# Changing a nanobody against an HTH iclR-type domain-containing protein

Target, an HTH iclR-type domain-containing protein: MNWLDRLSVRELRALRFLREKPQGASLKEISDSLGIPPSSAHGLMQKLLALNLVDKNGQGKYYLTKAGEQVLEKIGAIITG

Starting nanobody, numbered sequentially along the chain: QVQLVESGGGLVQAGGSLRLSCAASGFTDDPFMMAWYRQAPGKEREWVAAIYISGGSKKYADSVKGRFTISRDNAKNTVYLQMNSLKPEDTAVYYCYVRSSRSYWGQGTQVTVSA

Predicted starting complex, target first:
Amino acid sequence: MNWLDRLSVRELRALRFLREKPQGASLKEISDSLGIPPSSAHGLMQKLLALNLVDKNGQGKYYLTKAGEQVLEKIGAIITG
Amino acid sequence: QVQLVESGGGLVQAGGSLRLSCAASGFTDDPFMMAWYRQAPGKEREWVAAIYISGGSKKYADSVKGRFTISRDNAKNTVYLQMNSLKPEDTAVYYCYVRSSRSYWGQGTQVTVSA
Repeated sequence: MNWLDRLSVRELRALRFLREKPQGASLKEISDSLGIPPSSAHGLMQKLLALNLVDKNGQGKYYLTKAGEQVLEKIGAIITG
Repeated sequence: QVQLVESGGGLVQAGGSLRLSCAASGFTDDPFMMAWYRQAPGKEREWVAAIYISGGSKKYADSVKGRFTISRDNAKNTVYLQMNSLKPEDTAVYYCYVRSSRSYWGQGTQVTVSA
């Protein structure tokens, strides 16, 4: 599956931000990092949740899944390769 | 059965060093991240350092950057925390954490840094 065709730049930046936060990040932290309104960050996170690239704990913190980390690893290999 | 066995804790003077180890075994689904957390008396457990297994990316809490180094032995499925320039505020129980489809915690190892 070619995830570069399925993910926007903004969604990839969100995944990169979450990799910097292994403890998880709140919606506000994601919104602030990307420079977008909280409603836009929420919609972006709902897509990433549906794709199983992120997960959300009971305290509202978002973090990468295994699939999310693999997406970033593949992009990193292509760019640095 | 997943097992996480920590070792390397102890008593050390401020400015000293310790090396923690966590041997991880028994996984049926491959882990993708290993980490260390710590909990000081009367405080909540806090994240210290993490290593992502694929690619080897390492992340640190601001309070330990430049002093602590996380590393991993790929062949032995063991994660380490090298702790240098230790301070009394580093005193805590240190927990190994491994993430796959589930989260797994070790039983903890005590680190005590005396002034």

All structures and binding effects here are computed predictions, not experimental findings.

## Ser54→Arg

Problem: How does the Ser54→Arg mutant fare against the reference, initially the starting nanobody?

Solution: It is predicted to fare better. In CDR2, Ser54 hydrogen-bonds to the target's helical Glu73. Arginine forms a salt bridge there instead, and pairing opposite charges plausibly explains the gain. Elsewhere, the binder's Asp29 gains a salt bridge to target Lys66, while its Met33 and Arg99 engage target Pro22. This mutant becomes the reference.

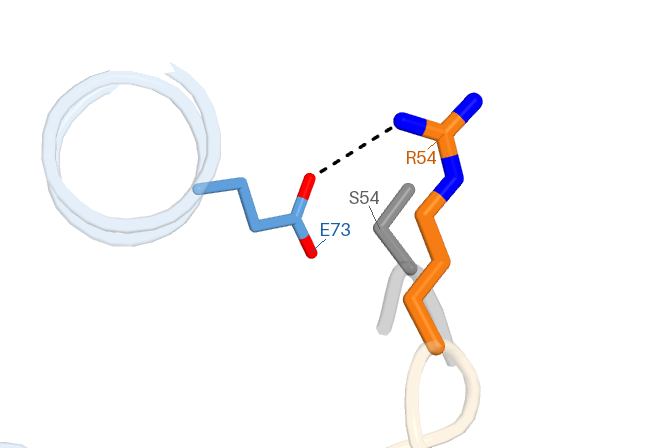
Ser54→Arg beside target Glu73, with the old side chain gray, the new one orange and target residues blue. Here and below, any dashes link polar atoms that lie close in one sampled model; some don't hold up in repeat predictions, and the text doesn't count them.

## Ala50→Tyr

Problem: Is binding better after Ala50→Tyr, or not?

Solution: It is not; the prediction is far worse. Ala50 in CDR2 rests against Pro22 in a target loop. With tyrosine, the nanobody cannot be placed reliably, which suggests that a spot suited to a methyl group has no room for a ring. Alanine stays.

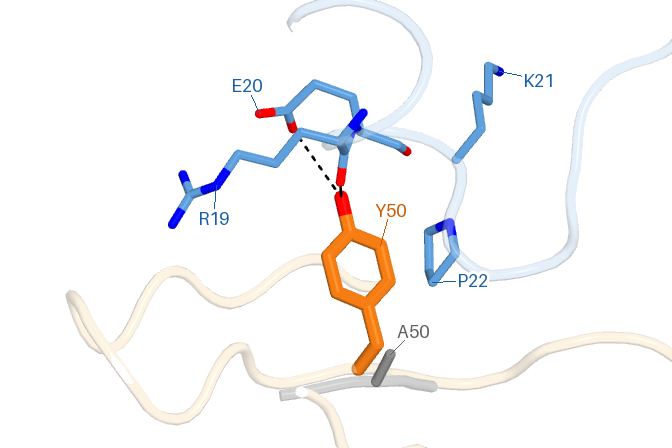
Ala50→Tyr with target Arg19, Glu20, Lys21 and Pro22.

## Phe32→Trp/Ala50→Val

Problem: What is the impact of Phe32→Trp/Ala50→Val on binding strength?

Solution: Predicted strength falls sharply. In the reference, Phe32 of CDR1 lies against target Thr65, Lys66 and Glu69, and Ala50 meets target Pro22. The mutant has no dependable binding geometry. Both changes add bulk at existing contacts, so crowding is plausible, but either could be responsible. Neither is kept.

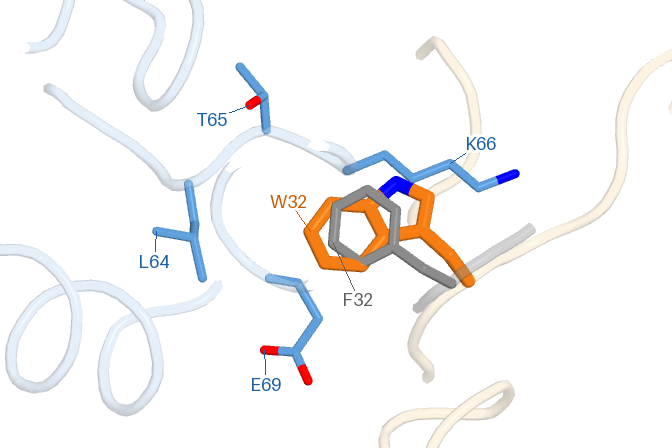
Phe32→Trp with target Leu64, Thr65, Lys66 and Glu69.

## Met33→Leu

Problem: Is Met33→Leu harmful or helpful?

Solution: Helpful, according to the prediction. This CDR1 position touches target Pro22 both before and after, so the contacts alone do not explain the gain. Leucine is less flexible than methionine and may offer a better-defined nonpolar surface to the proline ring. Leu33 joins Arg54 in the reference.

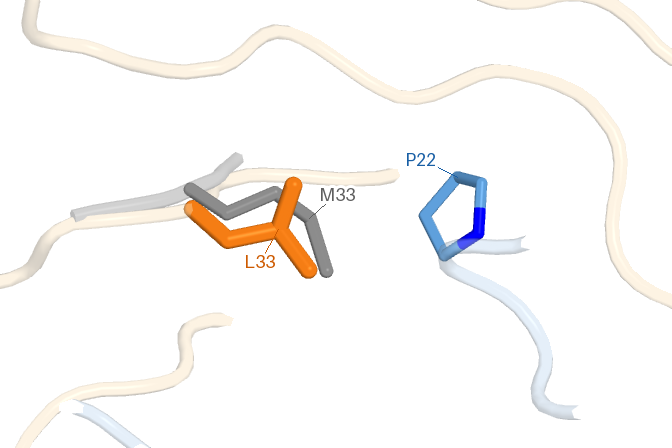
Met33→Leu next to target Pro22.

## Arg54→Lys/Ser100→Arg

Problem: How does Arg54→Lys/Ser100→Arg compare with the reference?

Solution: It fares much worse in the model. Arg54 makes a salt bridge with target Glu73, while Ser100 in CDR3 only grazes target Lys66. The mutant's placement is uncertain. Lysine keeps the charge but lacks arginine's broad hydrogen-bonding tip, and Arg100 could be repelled by the target's lysine. These possibilities cannot be separated, and both changes are dropped.

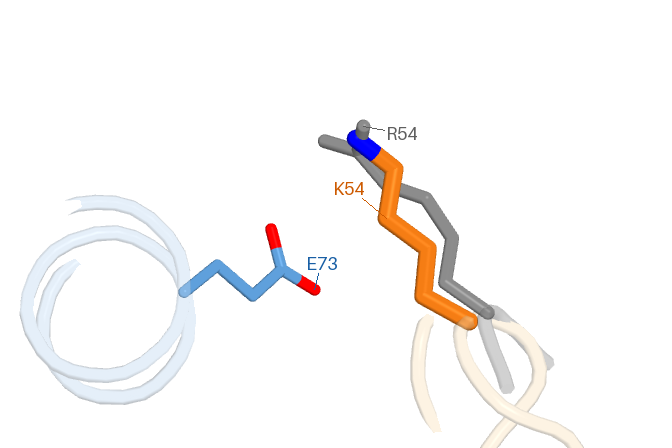
Arg54→Lys beside target Glu73.

## Arg99→Val

Problem: Does Arg99→Val improve binding?

Solution: No, binding is expected to be much weaker. Arg99 in CDR3 hydrogen-bonds to the target backbone at Pro22 and Leu64 and leans on target Tyr63, a strand residue. Valine's short side chain cannot donate hydrogen bonds, which may be why no convincing complex emerges. Arginine remains.

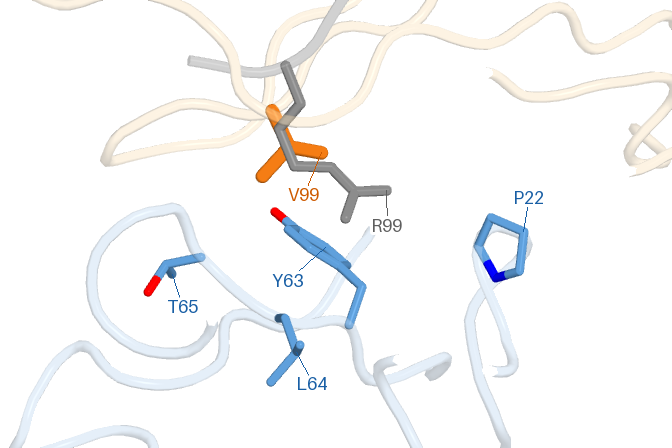
Arg99→Val with target Pro22, Tyr63, Leu64 and Thr65.

## Tyr52→Asp/Lys59→Arg

Problem: What does Tyr52→Asp/Lys59→Arg do to binding strength?

Solution: Computed strength drops steeply. Both positions are in CDR2. Tyr52 hydrogen-bonds to the backbone of target Arg19 and contacts that residue and target Glu69. Lys59 forms a salt bridge with target Glu20 and touches target Pro22. The mutant finds no trustworthy fit. Losing a large ring seems more disruptive than exchanging positive residues, but neither change is tested alone. The reference stands.

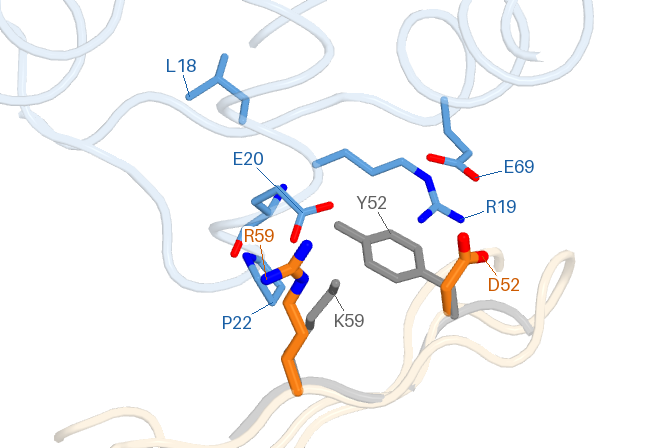
Tyr52→Asp/Lys59→Arg laid onto the earlier design's pose, with target Leu18, Arg19, Glu20, Pro22 and Glu69.

## Phe32→Ile

Problem: Does Phe32→Ile hurt or help?

Solution: It is predicted to hurt a great deal. Phenylalanine spans target Thr65, Lys66 and Glu69, whereas isoleucine keeps only Lys66. The binder's Arg99 also loses its hydrogen bond to the backbone of target Leu64. A smaller, branched side chain apparently cannot replace the flat ring, even though both are hydrophobic. Phe32 is retained.

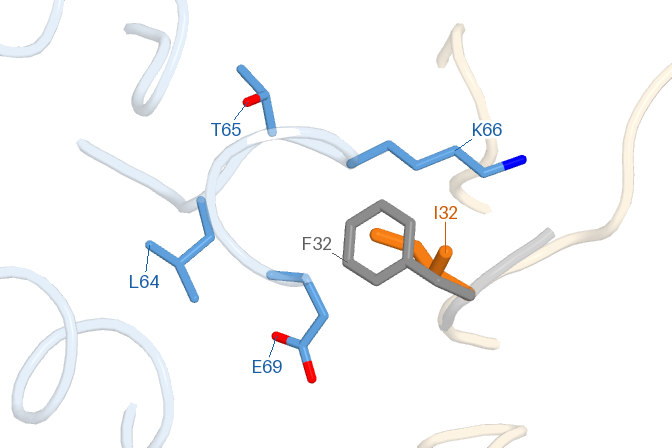
Phe32→Ile with target Leu64, Thr65, Lys66 and Glu69.

## Gly55→Asp/Ser57→Asp

Problem: How does the Gly55→Asp/Ser57→Asp mutant fare against the reference?

Solution: It fares better in the prediction. In CDR2, Gly55 has no lasting target contact and Ser57 only brushes the target's helical Arg19. Both aspartates form salt bridges with that arginine, and the binder's Arg54 gains one with target Glu69. These attractions seem to outweigh the like charges now close together: binder Asp57 with target Glu20, and binder Arg54 with target Arg19. This mutant does not show which change matters more, and both enter the reference.

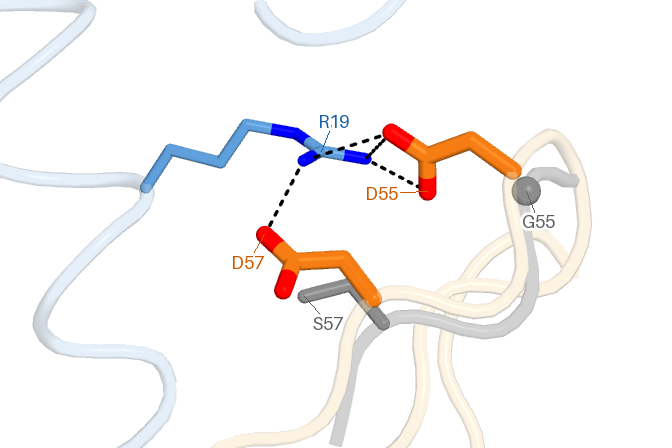
Gly55→Asp/Ser57→Asp around target Arg19.

## Asp55→Glu

Problem: Is binding better after Asp55→Glu, or not?

Solution: No, it is modelled as worse. Asp55 pairs with target Arg19, but glutamate makes only glancing contact with Arg19 and target Glu73. The binder's Arg54 loses its salt bridge to target Glu69, and its Lys59 ends up near the similarly charged Arg19, although the earlier like-charge encounters disappear. The extra methylene probably misplaces the carboxylate. Asp55 stays.

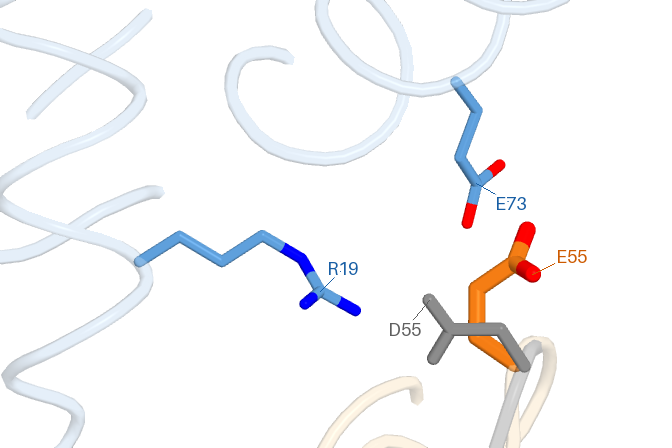
Asp55→Glu with target Arg19 and Glu73.

## Lys58→Thr

Problem: What is the impact of Lys58→Thr on binding strength?

Solution: Predicted strength is essentially unaffected. Neither lysine nor threonine at this CDR2 position makes sustained contact with the target, so the lost charge presumably had little part in the interface. The reference keeps Lys58.

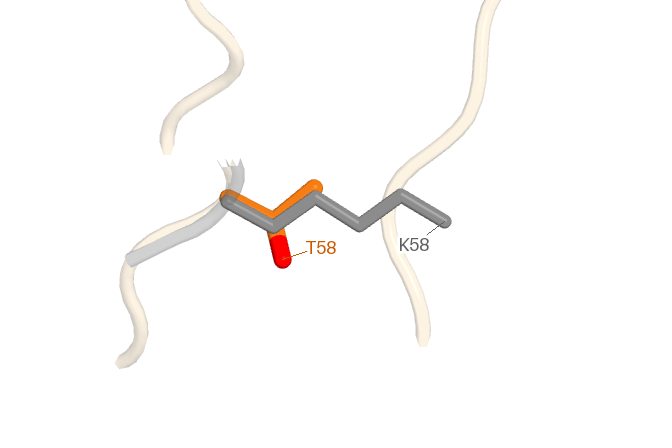
Lys58→Thr, with no target residue near enough to be drawn.

## Phe32→Leu

Problem: Is Phe32→Leu harmful or helpful?

Solution: Harmful, by the model's estimate. Leucine preserves contact with target Lys66 and Glu69 but gives up target Thr65. The binder's Leu33 also loses touch with target Pro22, and its Arg54 no longer pairs with Glu69. The ring may therefore help seat neighboring parts of the nanobody as well as making its own contacts. Phenylalanine stays.

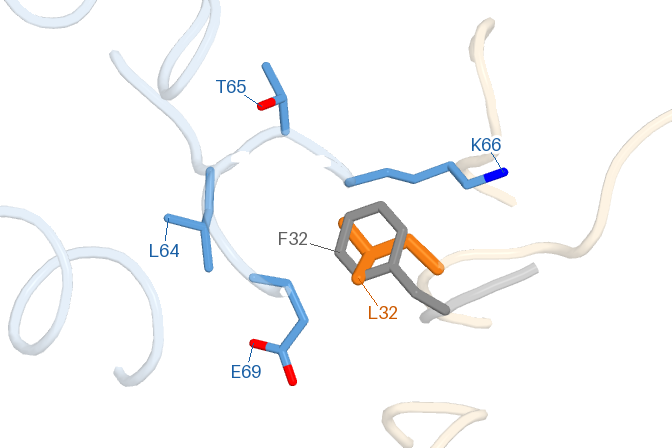
Phe32→Leu with target Leu64, Thr65, Lys66 and Glu69.

## Phe32→Ile with Asp55 and Asp57 present

Problem: How does Phe32→Ile fare now that the reference carries the CDR2 aspartates?

Solution: It again fares far worse in the prediction. Isoleucine reaches target Lys66 and Glu69 but misses target Thr65. Also lost are the links from binder Leu33 to target Pro22, binder Arg54 to target Glu69, and binder Arg99 to the backbone of target Leu64. Isoleucine branches closer to the backbone than leucine, which might make it the poorer substitute. The change is discarded.

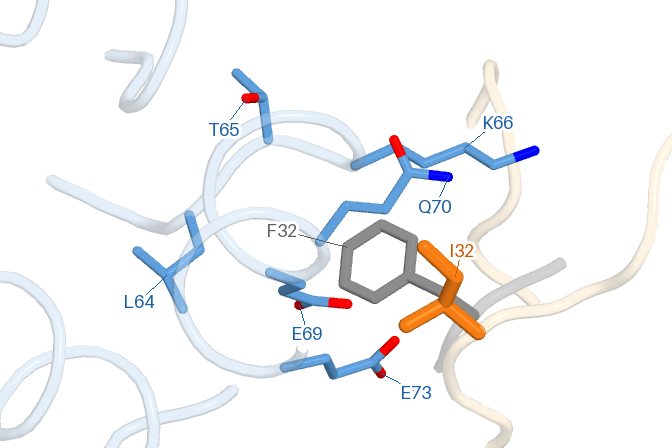
Phe32→Ile with target Leu64, Thr65, Lys66, Glu69, Gln70 and Glu73.

## Asp29→Asn/Tyr52→Leu

Problem: Is binding any better with Asp29→Asn/Tyr52→Leu?

Solution: No, it is predicted to be far worse, and the nanobody's position becomes unclear. Asparagine removes the charge that pairs Asp29 in CDR1 with target Lys66. Leucine removes the ring and hydroxyl of Tyr52, which lies against target Arg19 and hydrogen-bonds to its backbone. Both mutants lacking Tyr52 do badly, but each carries another change, so its importance remains an inference. Neither change is adopted.

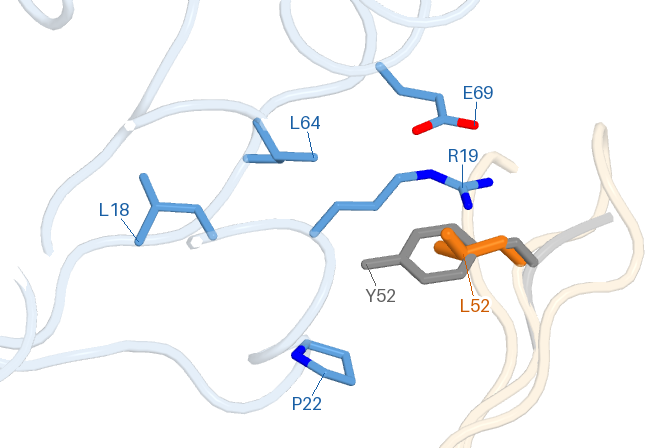
Tyr52→Leu laid onto the earlier design's pose, with target Leu18, Arg19, Pro22, Leu64 and Glu69.

## Asp57→Ser

Problem: What does Asp57→Ser do to binding strength?

Solution: Computed strength stays about the same. Serine gives up the salt bridge to target Arg19, keeping only a faint contact, but also relieves the like-charge approach to target Glu20. These effects may cancel. Because this mutant still carries Asp55, that residue probably supplies most of the earlier gain from the aspartate pair. The reference keeps Asp57.

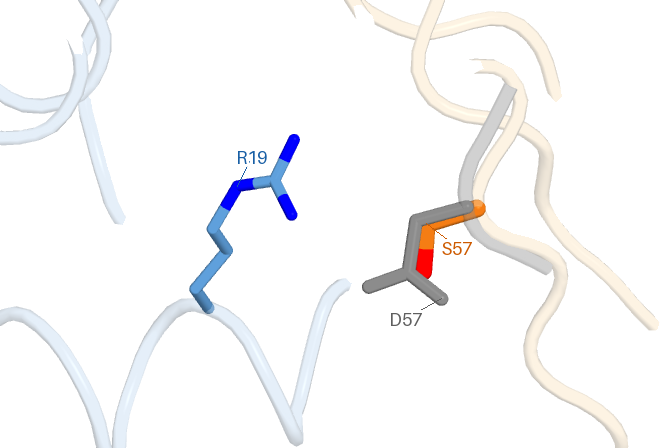
Asp57→Ser near target Arg19.

## Arg99→Phe

Problem: Does Arg99→Phe hurt or help?

Solution: It is expected to hurt badly, leaving no well-defined complex. A phenyl ring could in principle lie against target Tyr63, as arginine does, but it cannot hydrogen-bond to the target backbone at Pro22 and Leu64. Together with valine, this suggests that nonpolar bulk, small or large, cannot replace arginine's polar tip. Arg99 stays.

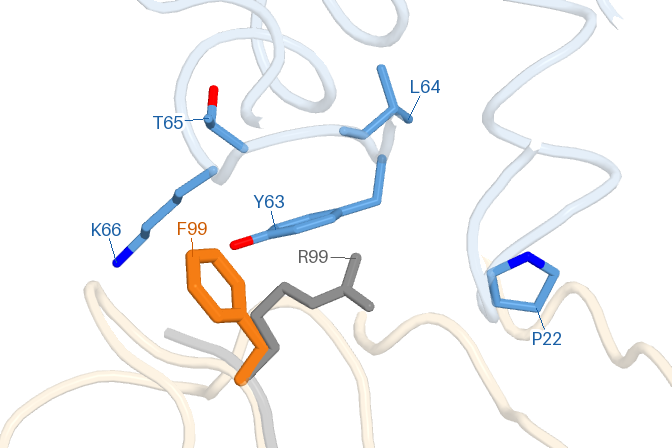
Arg99→Phe laid onto the earlier design's pose, with target Pro22, Tyr63, Leu64, Thr65 and Lys66.

## The overall best design

The best design carries Met33→Leu/Ser54→Arg/Gly55→Asp/Ser57→Asp. It is predicted to bind far better than the starting nanobody, with a confidently modelled interface.

Final sequence: QVQLVESGGGLVQAGGSLRLSCAASGFTDDPFLMAWYRQAPGKEREWVAAIYIRDGDKKYADSVKGRFTISRDNAKNTVYLQMNSLKPEDTAVYYCYVRSSRSYWGQGTQVTVSA

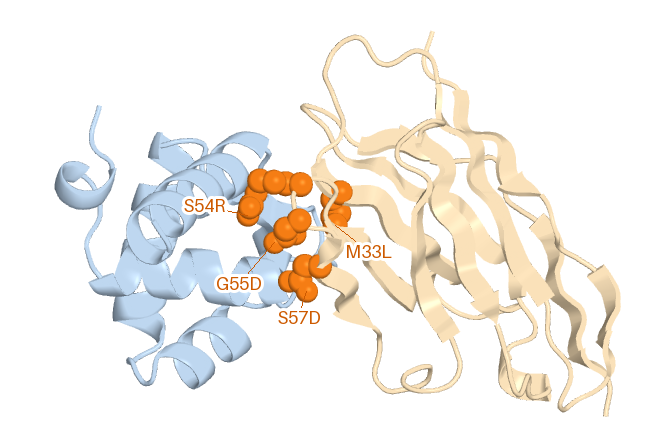
The whole final complex, with the target pale blue, the binder pale orange and side chains that differ from the start as orange spheres.

## What this target wants from a binder

The predictions favor phenylalanine at binder position 32, across target Thr65, Lys66 and Glu69, and arginine at 99, reaching the target backbone at Pro22 and Leu64. Around target Pro22, they favor leucine at 33 and a small alanine at 50, alongside framework Trp47, which is never varied.

They also favor well-placed complementary charges: binder Arg54 by target Glu69 and Glu73, and binder Asp55 by target Arg19. Position 57 accepts aspartate or serine, and 58 accepts lysine or threonine. The binder's Tyr52, Asp29 and Lys59, facing target Arg19, Lys66 and Glu20 respectively, look worth keeping, though each is changed only in combination.

The predictions argue against aliphatic replacements at binder position 32, nonpolar residues at 99, a bulky ring at 50 and the longer glutamate at 55.